# Tuning a minibinder against a DUF4241 protein, swap by swap

The target is a DUF4241 domain-containing protein from Streptomycetaceae: MQGCAMAWVGNARLMAGPEEAGFLESVFVPGARLGVRADDPLTFVEVVEVEEVTTIRVPSGRLIVDSPWSEDHGREIVARIPPGTYRVEAAWTEAPYEHGGEYFDGRECAATRLRVSDDPVVVWEAGVGVNDDIGDADVAAAGFHSDSDATGAIADAEAWEALTAPFHHFRRATASWGATPAPDRDTVSLCDGWFEKSSNEGFKADLIAFDVPEGGAPVWIGRTRIGTVASIIVPGQMATTPLA

The starting design is a 65-residue minibinder with four helices: MLLNKIKNISEKYPDDDEKIFELIKSLLEDYGFDAEDVKKLVKDKMNSGGPDKIREISIEVAKSM

The predicted pose of the binder on its target:
Amino acid sequence: MQGCAMAWVGNARLMAGPEEAGFLESVFVPGARLGVRADDPLTFVEVVEVEEVTTIRVPSGRLIVDSPWSEDHGREIVARIPPGTYRVEAAWTEAPYEHGGEYFDGRECAATRLRVSDDPVVVWEAGVGVNDDIGDADVAAAGFHSDSDATGAIADAEAWEALTAPFHHFRRATASWGATPAPDRDTVSLCDGWFEKSSNEGFKADLIAFDVPEGGAPVWIGRTRIGTVASIIVPGQMATTPLA
Amino acid sequence: MLLNKIKNISEKYPDDDEKIFELIKSLLEDYGFDAEDVKKLVKDKMNSGGPDKIREISIEVAKSM
Repeated sequence: MQGCAMAWVGNARLMAGPEEAGFLESVFVPGARLGVRADDPLTFVEVVEVEEVTTIRVPSGRLIVDSPWSEDHGREIVARIPPGTYRVEAAWTEAPYEHGGEYFDGRECAATRLRVSDDPVVVWEAGVGVNDDIGDADVAAAGFHSDSDATGAIADAEAWEALTAPFHHFRRATASWGATPAPDRDTVSLCDGWFEKSSNEGFKADLIAFDVPEGGAPVWIGRTRIGTVASIIVPGQMATTPLA
Repeated sequence: MLLNKIKNISEKYPDDDEKIFELIKSLLEDYGFDAEDVKKLVKDKMNSGGPDKIREISIEVAKSM
């Protein structure tokens, strides 16, 4: 009967392990070395800047973290935040390389953070979805699935359908091969296209979209000493080998 | 990461579609993609592209991984 492992065991596995916690504690610290390049172990991946990309309004205090391209209902996380407007930050890394005789600084976004408060984080846990099967803690800890679009987003859960509509309309409009120029998507490009913002004034809510690993990404919740949510972090596409 | 390198290339040469194409093609060949398939996937998107052509190229590449 051990196959019905207790929810507390699943909750223990849903806490960030040492490697994940180390990453989460370093990735928003300029100067931190997160690892070496996966394709060049002589080059460090270093955090060079933390940038406030925008703010997003979350009027319900309920959050979906999922691909904005998915036509599913969106993965609402269990964690709640106060209704409000919150900063979205990017952790920028550099890991230089050469290709085709050209030098590149290898600037990438290693993670996206929703900053709920400035209070210190004392624990990191997985952002469990409201519909996750608690009996399968590994699936719940894996976060959201992004299919083949390598994109994630954070938005108010009640406004999710309205906020993702520009993405779905664009996808449907461009399904025909070679037929028409791509239509405008009613969103705002930020940070040279690394981020994209959708807004809806009926809900007074916003969505921020960003790159994640192909297939999906975990969602991490940073809680304060008194248990309130201070930070929500989604890792980006990182081609690094962690330092041993 | 392959997809991030595609973005780095497009950012460095935002007004030079021929350079972007040659660098992306070479990059994908280094990752083992067949040159003929890469040429079809990348060239068609570069020629027909709107503001999202680099994203569309990245999606097609991600599907092939």

The site mixes aromatic and acidic side chains. The binder's first helix lies against target Y97, F104 and W194, with polar links to target D39, E108 and D211, while its second helix meets target H99 and E102.

All structures and binding effects here are computed, not measured. Each candidate is built from and compared with the parent, the best design so far.

## Candidate 1

The swaps are K to W at position 7 and L to N at position 23. Binder K7 rests on target W194 and forms a salt bridge with D211; binder L23 touches target E102 and hydrogen-bonds to H99 through its backbone.

The prediction is a large regression from the parent. No reliable pose emerges, so the lost salt bridge is only one possible cause.

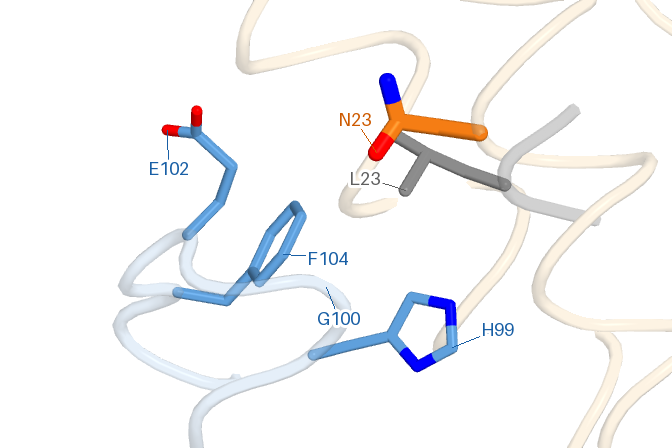
L to N at position 23 near target H99, E102 and F104, with the old side chain gray, the new one orange and target residues blue. Each close-up shows one of several predicted models, with close polar atoms joined by dashes; the text goes by what most predictions agree on, which may be fewer bonds.

## Candidate 2

K to M at position 7 comes with S to A at position 26. The lysine pairs with target D211, and the serine grazes target H99.

The computed binding call is a large loss, again without a dependable pose. Both failed candidates remove the charge of binder K7, which suggests it matters, though neither isolates it.

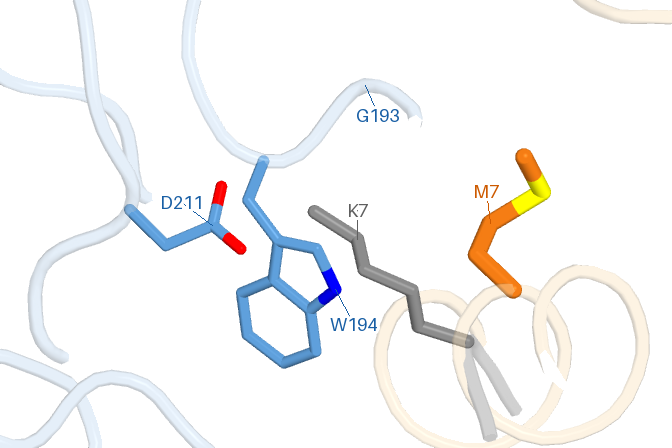
K to M at position 7, overlaid on the parent's pose beside target W194 and D211.

## Candidate 3

Next come N to Y at position 4 and L to W at position 23. Binder N4 hydrogen-bonds to target E108 and the Q237 backbone; binder L23 leans on target E102.

This variant is predicted to reduce binding sharply, and its placement is uncertain. Either bulky ring might crowd the interface.

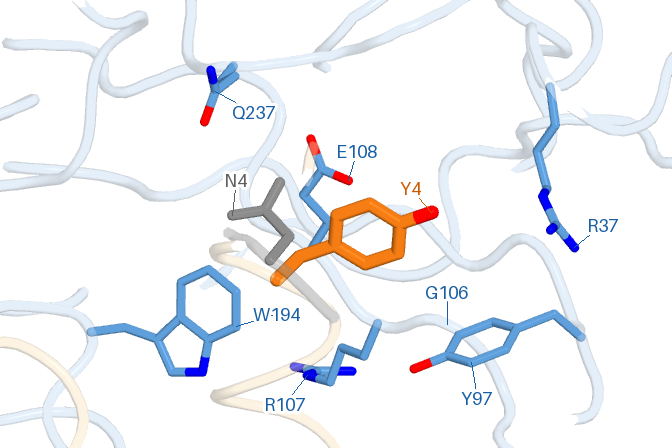
N to Y at position 4 among target E108, W194 and Q237.

## Candidate 4

The swaps are K to R at position 45, in helix 3, and E to D at position 56, in helix 4. The lysine has no stable partner, and the glutamate only brushes target F170.

After these swaps, the binder is expected to gain affinity, and it becomes the parent. The pose shifts, yet neither new residue holds a steady contact, leaving the gain unexplained.

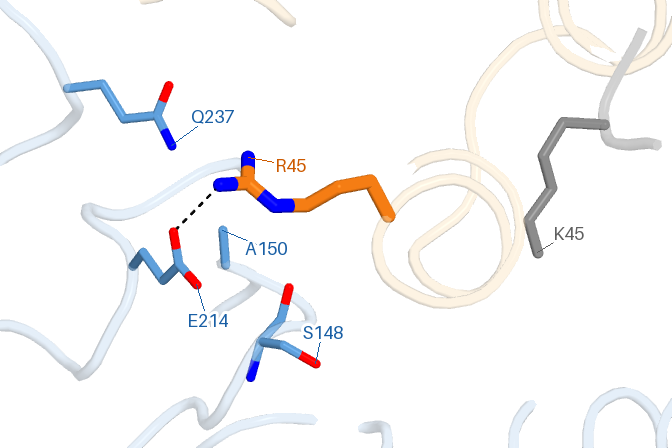
K to R at position 45 near target A150 and E214, with the earlier binder overlaid on the candidate's pose.

## Candidate 5

N to V at position 8 accompanies N to P at position 47. Binder N8 hydrogen-bonds to target Y97 and the R107 backbone; the backbone of binder N47, in a loop, bonds to target W69.

The modelled hold is far looser, with no trustworthy pose. Valine cannot make side-chain hydrogen bonds and proline constrains the backbone, so either could be responsible.

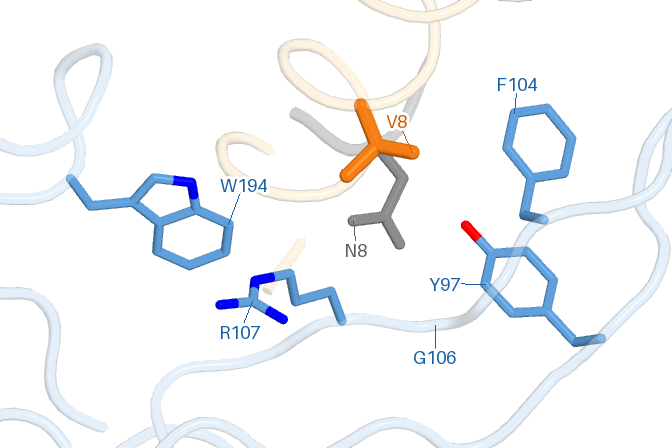
N to V at position 8 beside target Y97, G106 and R107.

## Candidate 6

This candidate combines S to Y at position 10, E to R at position 11 and K to E at position 63. Only binder E11 has steady contacts, hydrogen-bonding to target W194 while sitting near the similarly charged D192.

The result is a predicted improvement, and all three swaps carry forward. Binder R11 forms a salt bridge with target D105, despite lying against positive R107. Binder Y10 finds no steady partner, and E63 skims target W177. Trading acid-acid repulsion for a salt bridge plausibly helps, but the credit cannot be divided.

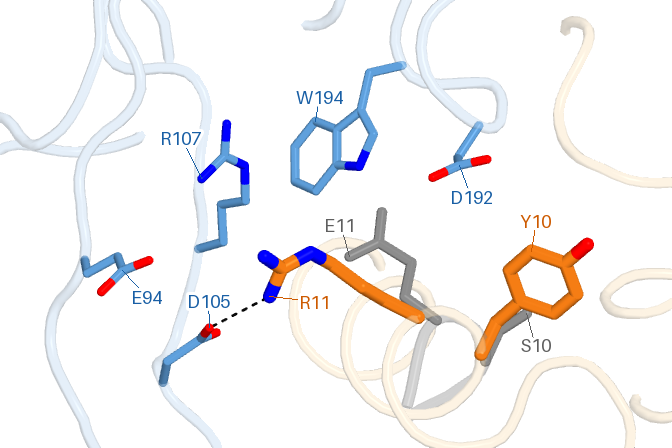
E to R at position 11 and S to Y at position 10, with target D105, R107, D192 and W194.

## Candidate 7

The swap is L to N at position 27, in helix 2. The leucine lies against target H99 and bonds to it through the backbone.

The predicted call is a loss. Asparagine still touches and hydrogen-bonds to the histidine, but binder L23 loses its backbone bond there. A nonpolar side chain may seat this helix better.

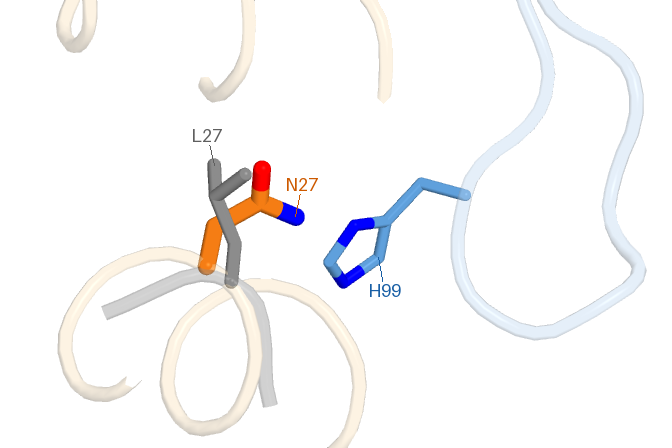
L to N at position 27 beside target H99.

## Candidate 8

A turn farther along comes D to H at position 30, where the aspirate lightly touches target H99.

This variant reduces predicted binding. The two histidines pack together, but binder L23 again loses its bond to target H99. The added contact may displace a more useful one.

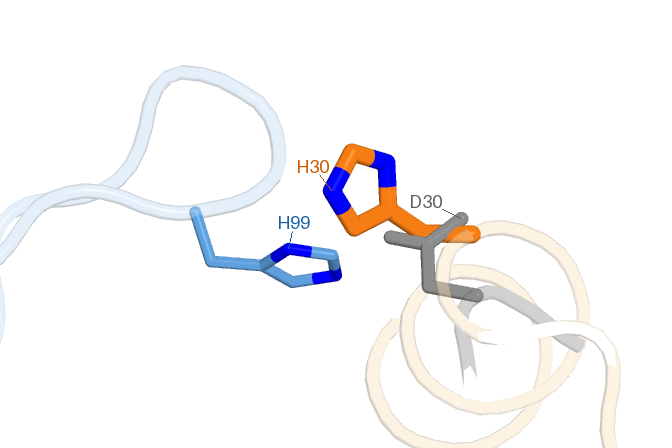
D to H at position 30 beside target H99.

## Candidate 9

M to Q at position 1 alters the binder's tip, which grazes target R37, E108 and Q237.

After the swap, expected affinity is about level with the parent, which stays. Glutamine settles against target A239, apparently exchanging one minor contact for another.

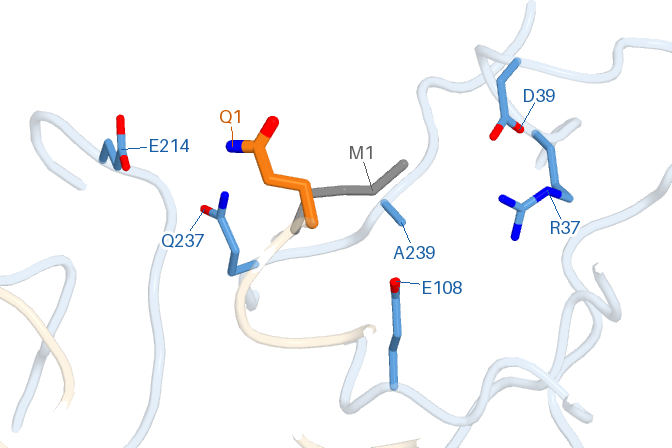
M to Q at position 1 near target R37, E108, Q237 and A239.

## Candidate 10

The swap is K to L at position 39, where helix 3 rests on target W177.

The computed hold is looser. Leucine still meets the tryptophan, but binder A62 loses contact with it. Lysine's flexible, unbranched chain may share the ring more easily.

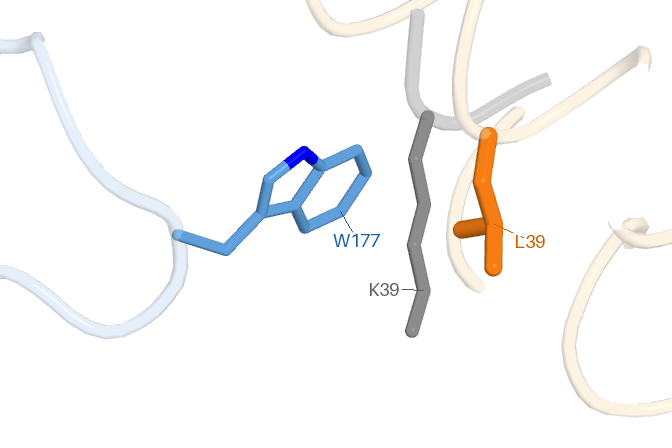
K to L at position 39 beside target W177.

## Candidate 11

G to P at position 49 changes the loop between helices 3 and 4. The glycine backbone hydrogen-bonds to target S189.

The prediction is an improvement, making this the new parent. Proline nestles against target P166, F167 and F170 and makes a backbone-to-backbone hydrogen bond with D184. Its ring probably helps by covering this hydrophobic patch, and may also stiffen the loop.

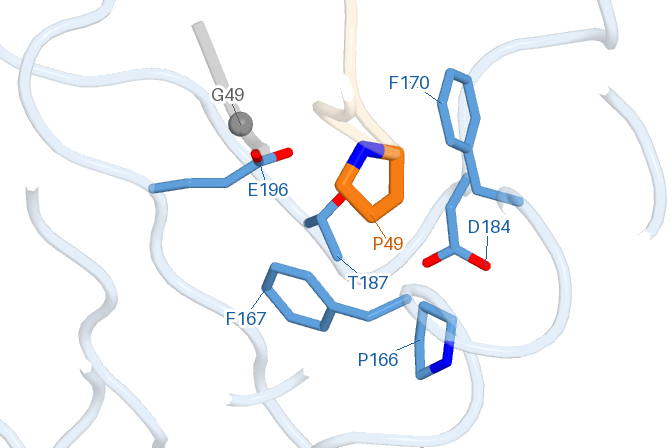
G to P at position 49 near target P166, F167, F170 and D184, with the earlier binder overlaid on the candidate's pose.

## Candidate 12

The swaps are L to I at position 27, K to Y at position 43 and S to Q at position 48. On the target, the leucine contacts H99, the lysine brushes T174 and A175, and the serine hydrogen-bonds to E196.

The modelled call is a large loss. Binder I27 keeps the leucine's contacts, while Q48 switches to target D149. Binder Y43 reaches target W177 as binder V42 and I59 leave it. The new contacts seem poor substitutes for the old.

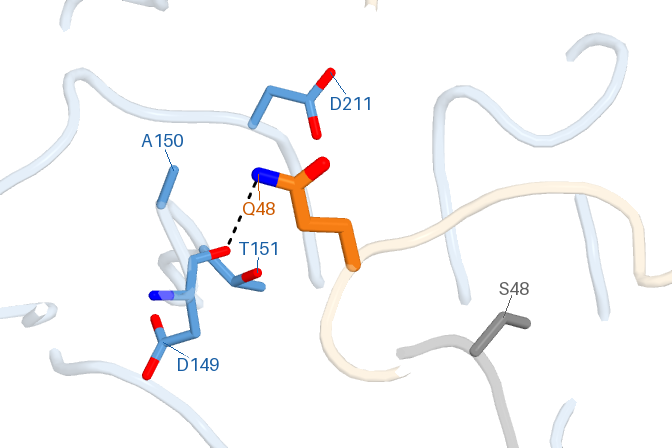
S to Q at position 48 near target D149 and A150, with the parent overlaid on the candidate's pose.

## Candidate 13

N to V at position 4 joins K to L at position 39 and K to I at position 43. The asparagine bonds to target E108 and Q237; the lysines respectively touch target W177 and skim T174 and A175.

This variant greatly reduces predicted binding. The pose shifts, binder V4 merely touches target E108, and neither L39 nor I43 on the binder holds a contact. Lost hydrogen bonds may compound the cost already seen at position 39.

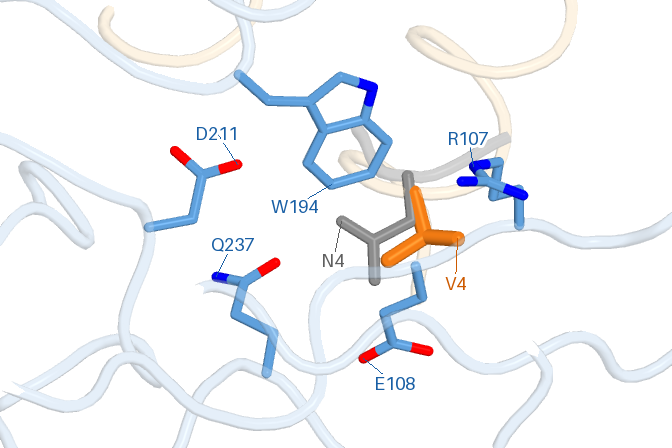
N to V at position 4 among target E108, W194 and Q237.

## Candidate 14

S to L at position 58 replaces a helix 4 residue with no lasting target contact.

After the swap, the binder is expected to lose affinity. Leucine also finds no partner, while binder N47 rearranges its contacts and R45 leaves target A150. The effect appears indirect, and its cause is unclear.

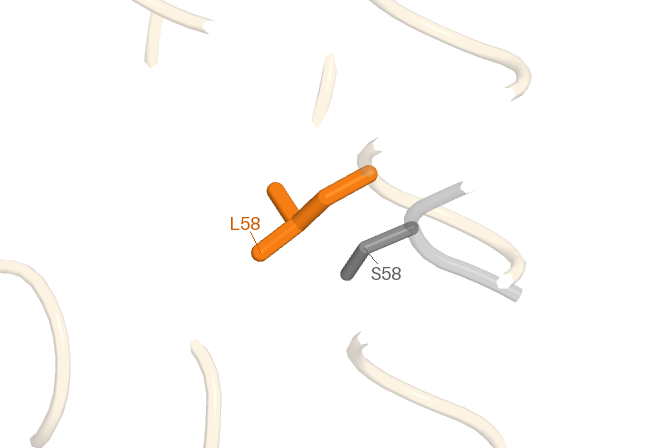
S to L at position 58, with no target residue near enough to draw.

## Candidate 15

The swaps are G to S at position 50 and R to E at position 55. The glycine backbone bonds to target T187 and E196; the arginine lies on target F170 and bonds to the A179 backbone.

The predicted hold is much looser. The binder shifts, and both positions disengage. The loop may need glycine's flexibility, or glutamate may suit this acidic surface poorly.

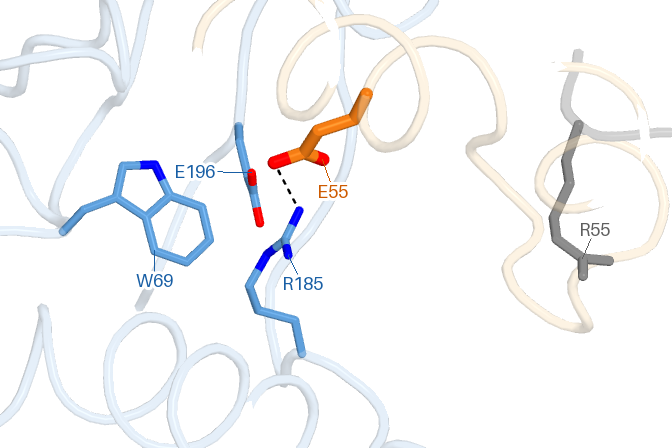
R to E at position 55 near target W69, R185 and E196, with the parent overlaid on the candidate's pose.

## Candidate 16

Helix 3 receives K to L at position 39, D to T at position 44 and R to Y at position 45. On the target, the lysine meets W177, the aspartate grazes S148 and D149, and the arginine touches D149 and A150 while pairing with E214.

The computed result is a large regression. The pose moves, and none of the new residues keeps a steady contact. Losing the salt bridge may contribute, alongside the swap at position 39.

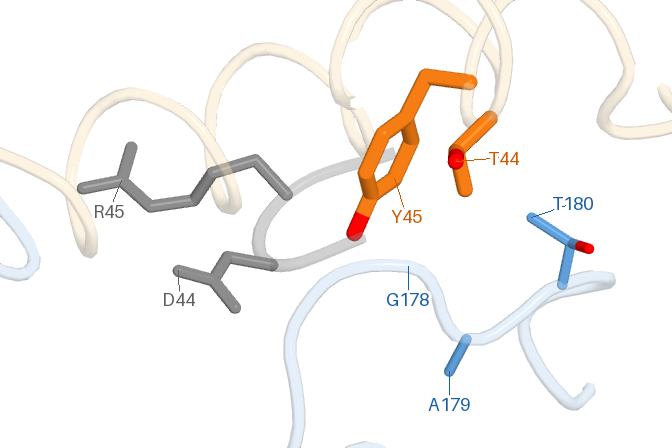
R to Y at position 45 and D to T at position 44 near target G178, A179 and T180, with the parent overlaid on the candidate's pose.

## What the target wants

Candidate 11 is the best design, with a confident modelled interface and far better predicted binding than the start. It also carries the swaps of candidates 4 and 6: MLLNKIKNIYRKYPDDDEKIFELIKSLLEDYGFDAEDVKKLVKDRMNSPGPDKIRDISIEVAESM

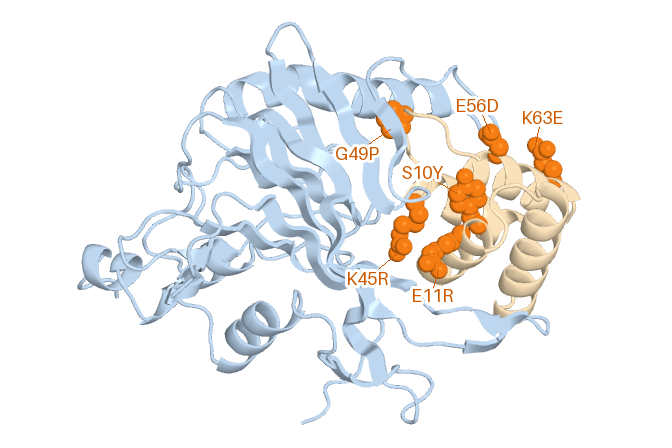
The final complex, with the target pale blue, the binder pale orange and side chains that differ from the start as orange spheres.

Along helix 1, the predictions favor asparagines at positions 4 and 8 for hydrogen bonding, and positive side chains at 7 and 11 facing target D211 and D105. On helix 2, they favor leucine at 27 against target H99.

Farther along, they favor lysine at 39, sharing target W177 with binder V42, I59 and A62, and arginines at 45 and 55 beside target E214 and F170. The binder's loop does best with S48, P49 and G50. Proline on the hydrophobic patch is the only gain traced to a single swap; preferences drawn from combined swaps are less certain.

The predictions argue against removing these hydrogen bonds and salt bridges, and against adding bulk that disturbs existing contacts around target H99 or W177.